# Designing a minibinder for the strand edge and helical face of a nucleotidyl transferase

An exposed strand edge offers backbone hydrogen bonds, but only to a partner that lines up with it. At this site the edge lies beside helices that mix aromatic rings with arginines and lysines, so a binder must also cover nonpolar surface without leaving polar groups unpaired. The target is a nucleotidyl transferase (a PF08843 domain protein) from the Terrabacteria group, and the minibinder has 85 residues.

Target sequence, which may be one domain of the protein: MMPYVAERHPEVFDAPSTSVRTAIPERTLWEKATILHQEANRPEAKAMPRRYSRHYYDMYRLGRSDIADRAIARPELLAKVVAFKEKFYPTPWSRLADARPGTIKLVPSGYRVPELQRDYSSMRSMIFGEVPPFEDVLAFMGQLEDKING

Starting binder: SENVFVFNIRVEDPDVGLVVATVTIRVDGDKVEVDVQLDDPNQTANVLVEQNGDDVEAHIGVLQKDGDPDEFLMIEIEIDLAAYQ

In silico complex, binder last:
């Protein structure tokens, strides 16, 4: 059975004694967290990319597993993700300096929720397994945000 | 002496699309050089390299040139140099 992120499995044909991975699960959780944080800070007038609701679904799946506790125990991984994004993909409106325990935002601004709901509804055919209602996904984002921010 | 590692990577990503990359990592003492060749001319890569003793890590962010710069595929390559000594 393929994992939920099967489209991210690399094919590697190199010498033994090396390894390639797309990310460890704890880092993947933090990468998704920075995406959600950026969307929470995206100005109302700035267009949300298509299929952006998938990040909320992915975080829902990751955050409900034992990966969440492992990620929270390793906040340095979040800091590394932020540093990489600020160096190579600077986005002043995203407030990435606030993407840290205590101030990270996972819940989108109220004005964006209808657009995310429509995007989520159009994506449902691409989701393996049960498809939670988007309001349950958002409720969980609030719980996870409170857990990370303590 | 120089160690040269070549990685052929194929990843299908919902945001960036199909990423086909040849990554060459050259390690010469405390110098590490990473070259990323992407099959898709509309993609670009940024590379951050860390070396801690015998552990070399390359962090590669791949994105579409005309896409959203806050979305990219992260590829991580780790080399244990001790296995090659």
């Amino acid at each position: 059975m393929m994992p939920y992120v099967a489209e991210r499995h690399p094919e590697v044909f190199d010498a033994p004694s090396t390894s390639v991975r797309t990310a460890i699960p704890e880092r993947t959780l933090w990468e998704k967290a920075t995406i959600l944080h950026q969307e929470a800070n995206r100005p109302e007038a700035k267009a949300m990319p298509r299929r952006y609701s998938r990040h909320y679904y992915d975080m829902y799946r990751l955050g409900r597993s034992d990966i969440a506790d492992r990620a929270i125990a390793r906040p340095e991984l979040l800091a590394k993700v932020v540093a990489f994004k600020e160096k190579f993909y600077p986005t002043p409106w995203s407030r990435l300096a606030d993407a840290r325990p205590g101030t990270i935002k996972l819940v989108p601004s109220g004005y964006r929720v209808p657009e995310l709901q429509r995007d989520y509804s159009s994506m449902r055919s691409m989701i393996f397994g049960e498809v939670p209602p988007f309001e349950d996904v958002l409720a969980f984002m609030g719980q996870l945000e409170d857990k990370i921010n303590g | 002496s120089e160690n040269v590692f070549v990685f052929n990577i194929r990843v299908e990503d919902p945001d960036v699309g199909l990423v086909v990359a040849t990554v060459t990592i050259r390690v010469d003492g405390d110098k590490v050089e990473v070259d990323v060749q992407l099959d898709d001319p509309n993609q670009t890569a940024n590379v951050l390299v860390e070396q801690n003793g015998d552990d070399v890590e390359a962090h590669i962010g791949v994105l579409q040139k005309d896409g959203d710069p806050d979305e990219f595929l992260m590829i991580e390559i780790e080399i244990d140099l001790a296995a090659y000594q």

Nothing here has been assayed; all structures and effects on binding are a model's predictions. Each step mutates the parent, meaning the best design up to that point, and is compared with it. Mutations are always in the binder.

## Strand 6, its leading loop and strand 1

Step 1 combines F72Y and E78D. All told, this variant is predicted to bind the target more strongly. In the binder loop before strand 6, F72 rests against target F84, K85 and Y89, whereas Y72 lies against target E31 and F84. On strand 6, the shorter D78 keeps the backbone hydrogen bond to target S19 and the salt bridge to target R21, and adds a further hydrogen bond to S19.

The binder also shifts, and its M74 now pairs backbone to backbone with target A23. Longer strand pairing may explain the gain, though neither mutation can be credited alone. Both are carried forward.

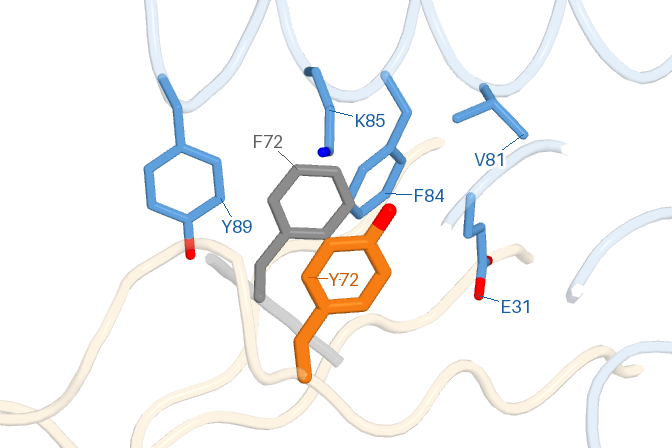
F72Y beside target E31, F84, K85 and Y89, with the old side chain in gray, the new one in orange and target residues in blue. The close-ups each come from a single predicted structure, whose polar contacts are dashed; the text goes by what most predictions agree on, which may be fewer bonds.

Step 2 is R10K, under which predicted binding is essentially unaffected. Neither arginine nor lysine at this strand 1 position holds a lasting contact with the target, and the charge is conserved. Binder E71 stops packing against target R54 at no evident cost. The parent stays.

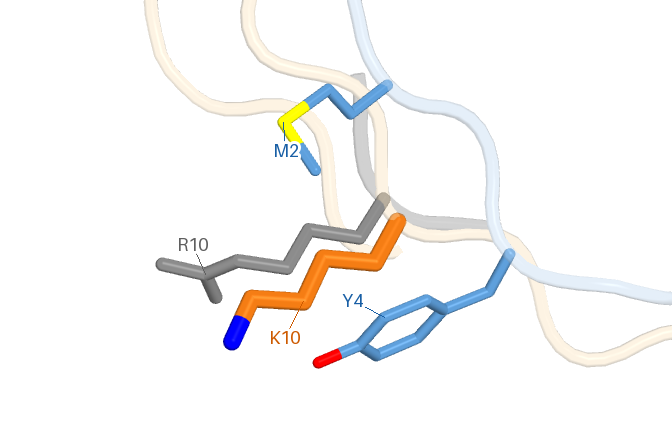
R10K, shown with target M2 and Y4.

## Strand 4 and the aromatic patch

Step 3 engineers L48F into the parent, and the mutation is predicted to loosen binding greatly. L48 on strand 4 lies against F84 and K87 of a target helix. With phenylalanine, the binder cannot be placed reliably, so there are no new contacts to explain the loss. Leucine is kept.

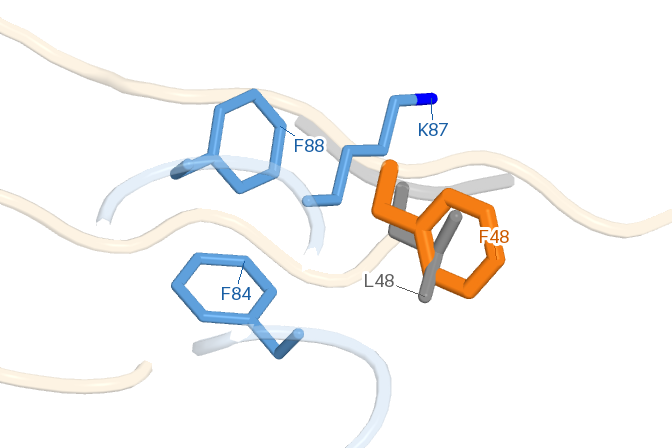
L48F, shown with target F84, K87 and F88.

Step 4 pairs N46L with L48I, and the variant is expected to bind more weakly. N46, also on strand 4, touches target F88 and hydrogen-bonds to target Y89. L46 trades that bond for nonpolar contact with target F84, F88 and Y89, while I48 adds target F88 to leucine's partners.

More packing appears elsewhere, but binder M74 loses its pairing with target A23, and binder E50 its salt bridge to target K80. The added packing apparently does not repay the lost polar bonds, although the two mutations cannot be judged separately. Neither is kept.

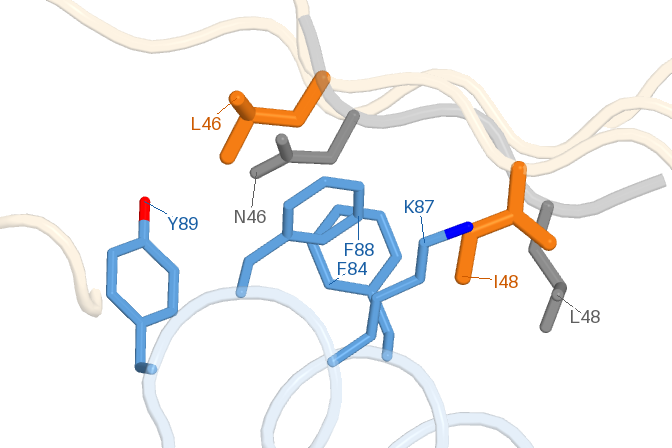
N46L and L48I, shown with target F84, K87, F88 and Y89.

## Along the paired strand and into the loop

Step 5 is I79Y, under which modelled binding is about the same. Both side chains sit against target T18 from strand 6, so the larger ring finds no new partner. The parent keeps isoleucine.

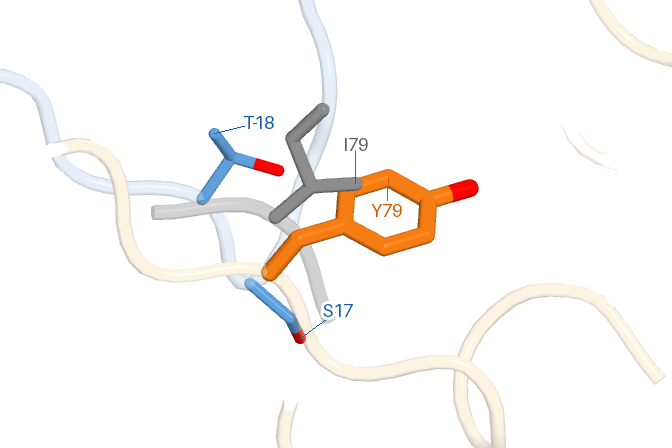
I79Y, shown with target S17 and T18.

Step 6 introduces D70N, which is predicted to tighten binding greatly. In the binder loop, D70 lies against target I35, hydrogen-bonds to target Q38 and Y52, and forms a salt bridge with target K85. N70 retains the I35 and Y52 contacts, drops Q38 and meets K85 through a hydrogen bond. Binder E71 no longer packs against target R54.

The contacts alone do not account for so large a gain. One possibility is that a charged carboxylate is costly to strip of water beside isoleucine, whereas a neutral amide of similar shape pays less and still hydrogen-bonds. D70N joins the parent.

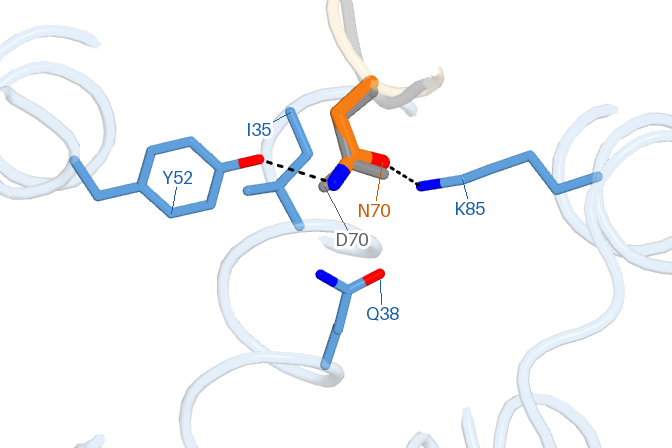
D70N, shown with target I35, Q38, Y52 and K85.

Step 7 is E76P, and the variant is computed to bind far more weakly. E76 on strand 6 pairs its backbone with target R21 and forms salt bridges with target R21 and R27. P76 only grazes target R21, T22 and A23. The binder shifts, and its I9 and L73 come away from target V20 and T22, respectively. Proline has neither a charge nor a backbone NH and fits poorly within a strand, so it probably disrupts strand pairing and charge pairing together. E76 stays.

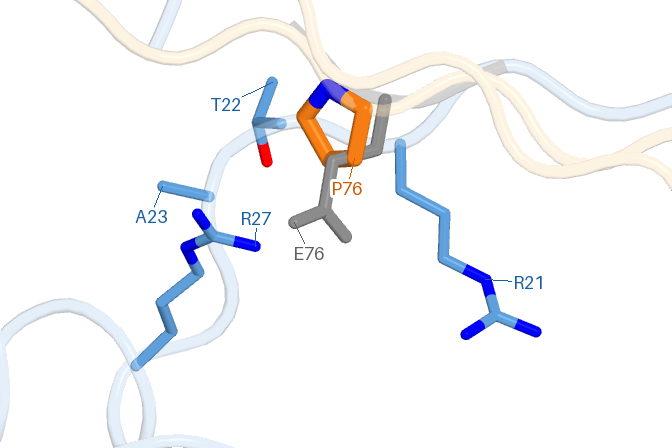
E76P, shown with target R21, T22, A23 and R27.

## Across the binder's sheet

Step 8 brings in N8F and V47I, under which predicted binding hardly changes. On strand 1, N8 only brushes target Y4, V5 and E7, while F8 settles against Y4. Position 47 on strand 4 has marginal contact with target F88 either way. Binder D15 gains a salt bridge to target R54, and binder V6 loses a backbone hydrogen bond to target E7. These changes may cancel or may matter little, and neither mutation is kept.

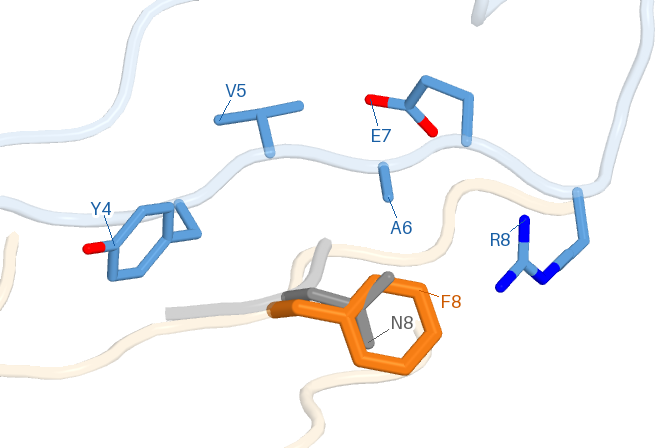
N8F, shown with target Y4, V5, A6, E7 and R8.

Step 9 builds R10K and G61A into the parent, and together they loosen modelled binding. Position 10 remains at the fringe, skimming target Y4 before and target P10 and E11 after. On strand 5, G61 scarcely reaches target F84, while A61 presses against it. The bond from binder V6 to target E7 is lost again.

Since R10K alone is neutral on an earlier parent, G61A is the likelier cause. Its methyl group may crowd the target ring, but the contacts do not establish this. The parent is unchanged.

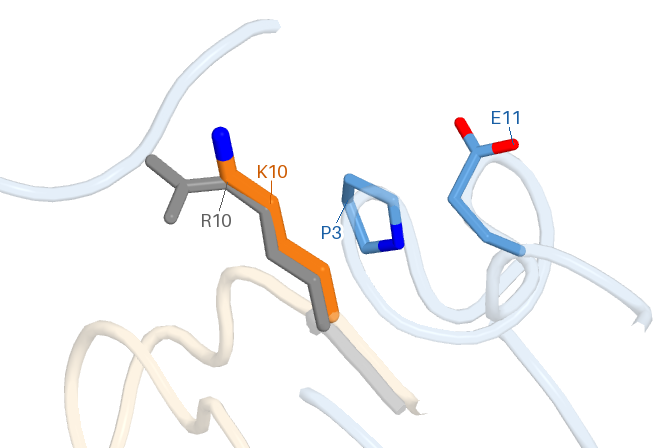
R10K, shown with target P3 and E11.

Step 10 is M74L. All told, the variant is predicted to bind much as the parent does. Leucine on strand 6 covers the same target residues as methionine (A23, R27 and F84), although the backbone hydrogen bond to A23 drops out. Filling this nonpolar space may matter more than that particular bond. Methionine is retained.

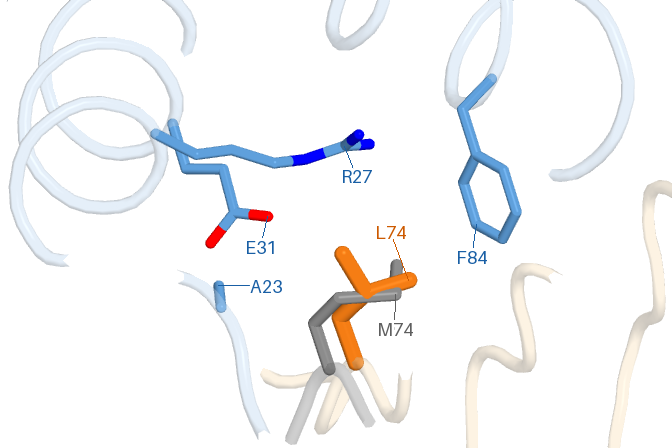
M74L, shown with target A23, R27, E31 and F84.

Step 11 is N8L, under which binding is expected to be largely unaffected. In place of asparagine's glancing contacts, L8 makes a backbone hydrogen bond with target Y4. Together with step 8, this suggests that contact between position 8 and the target's N-terminal stretch adds little. N8 stays.

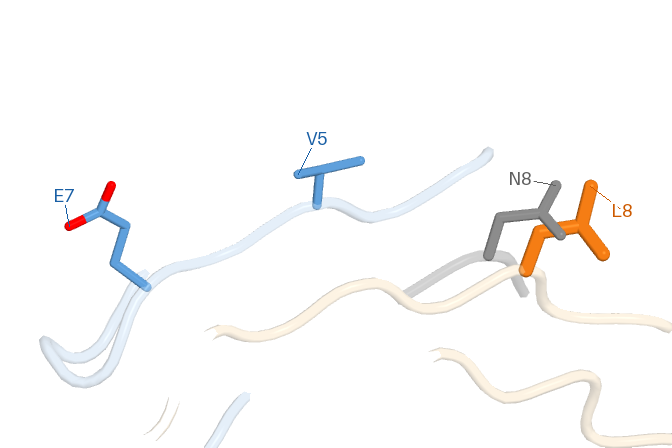
N8L, shown with target V5 and E7.

Step 12 engineers H59E into the parent, which tightens predicted binding. H59 on strand 5 makes only faint contact with target R27 and F84. E59 forms a salt bridge with R27 and lies against F84. Target K80 also switches its salt bridge from binder E50 to binder E76. Glutamate plausibly suits this mixed surface because its carboxylate pairs with the arginine while its methylenes can meet the ring. H59E is carried forward.

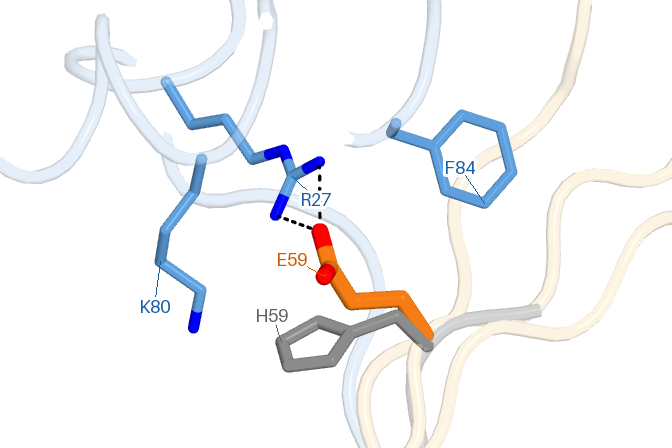
H59E, shown with target R27, K80 and F84.

## The loop, the aromatic patch and their surroundings

Step 13 combines D68L and N70L, and the variant is modelled as binding more weakly. In the binder loop, D68 hydrogen-bonds to target Y52, and N70 to target Y52 and K85. The leucines offer only packing, L68 against target P49 and Y52, and L70 against target I35, K85 and Y89. The salt bridge from binder E76 to target K80 also disappears. The target's hydroxyl and amine probably need polar partners here, though the cost cannot be assigned to either leucine alone. Both are dropped.

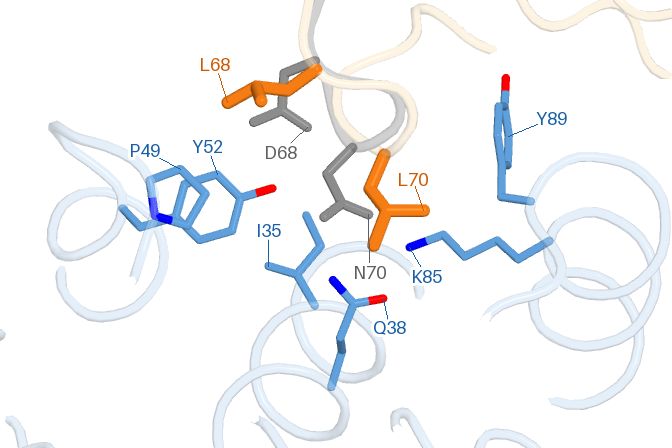
N70L and D68L, shown with target I35, P49, Y52, K85 and Y89.

Step 14 joins N46A with L63P, and under this pair computed binding is worse. A46 touches target F84 and F88 but cannot make asparagine's hydrogen bond to target Y89. On strand 5, L63 rests on that same tyrosine, which P63 hardly reaches. Binder N70 also loses its contacts with target I35 and Y52. A looser hold on Y89, or distortion of the neighbouring loop by proline, could explain the result. The parent keeps N46 and L63.

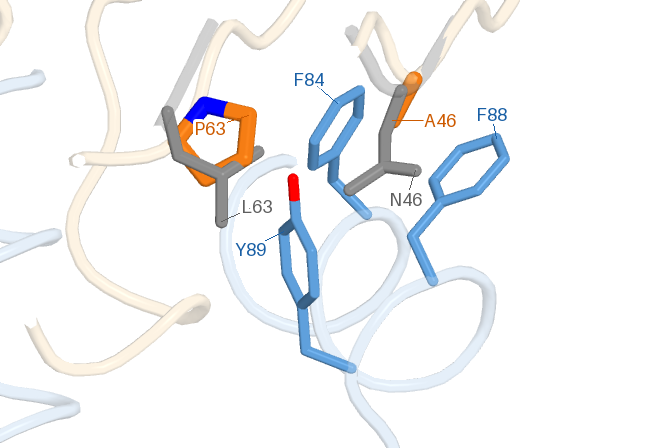
N46A and L63P, shown with target F84, F88 and Y89.

Step 15 places L48W in the parent, where it is predicted to preserve binding. Tryptophan keeps leucine's contacts with target F84 and K87 and extends to target A83 and F88, while target K80 moves from binder E76 to binder E59. The broader contact brings no clear benefit, so L48 stays. Because this larger ring is tolerated, size alone cannot explain the result for phenylalanine in step 3.

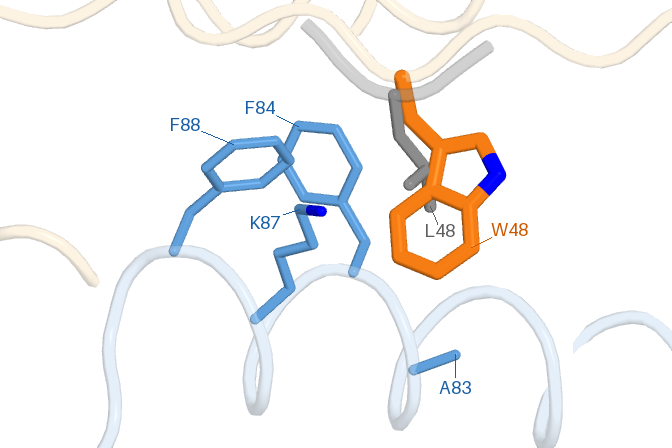
L48W, shown with target A83, F84, K87 and F88.

Step 16 is L38F, and the variant is expected to bind about as well as the parent. Neither side chain on strand 3 makes sustained contact with the target, which probably explains the indifference. Elsewhere, binder Y72 gains contact with target F84, and binder E76 loses its bridge to target K80. The mutation is not kept.

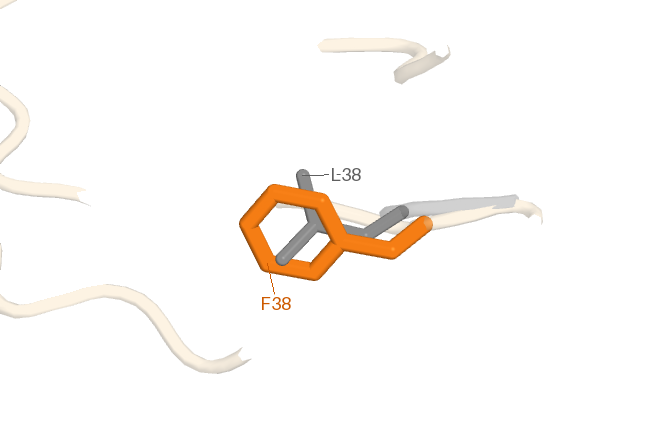
L38F, with no target residue near enough to be drawn.

## The interface as a whole

The best design of the series carries H59E, D70N, F72Y and E78D. It is predicted to bind far better than the starting binder, and its interface is modelled with confidence.

Best design: SENVFVFNIRVEDPDVGLVVATVTIRVDGDKVEVDVQLDDPNQTANVLVEQNGDDVEAEIGVLQKDGDPNEYLMIEIDIDLAAYQ

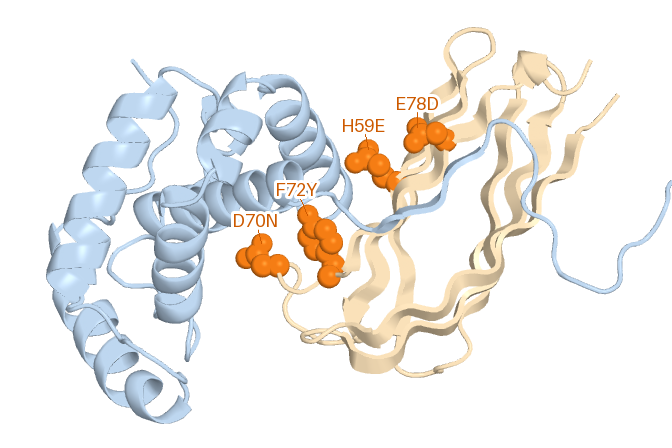
The whole final complex, with the target in pale blue, the binder in pale orange and side chains that differ from the start as orange spheres.

The predictions favor a binder whose strand 6 pairs with the target's strand edge, joining the backbones of binder M74, E76, D78 and D80 to target A23, R21, S19 and S17. Nonpolar side chains on strands 1 and 6 cover target T18, V20 and T22, and binder position 74 accepts methionine or leucine. Acidic side chains at binder positions 57, 59, 76 and 78 answer target R21, R27 and K80.

In the binder loop, the predictions favor a neutral hydrogen-bonding residue, asparagine, at position 70. Y72 is supported only in combination with D78. Against target F84, F88 and Y89, the favored binder has polar N46, leucines at 48 and 63, and probably glycine at 61, with tryptophan tolerated at 48.

The predictions argue most strongly against proline at 76, phenylalanine at 48 and aspartate at 70. They also disfavor the combinations that replace the hydrogen bonds of binder N46, or of D68 and N70, with nonpolar contact. The substitutions tried at binder positions 8, 10, 38, 47 and 79 offer no predicted gain.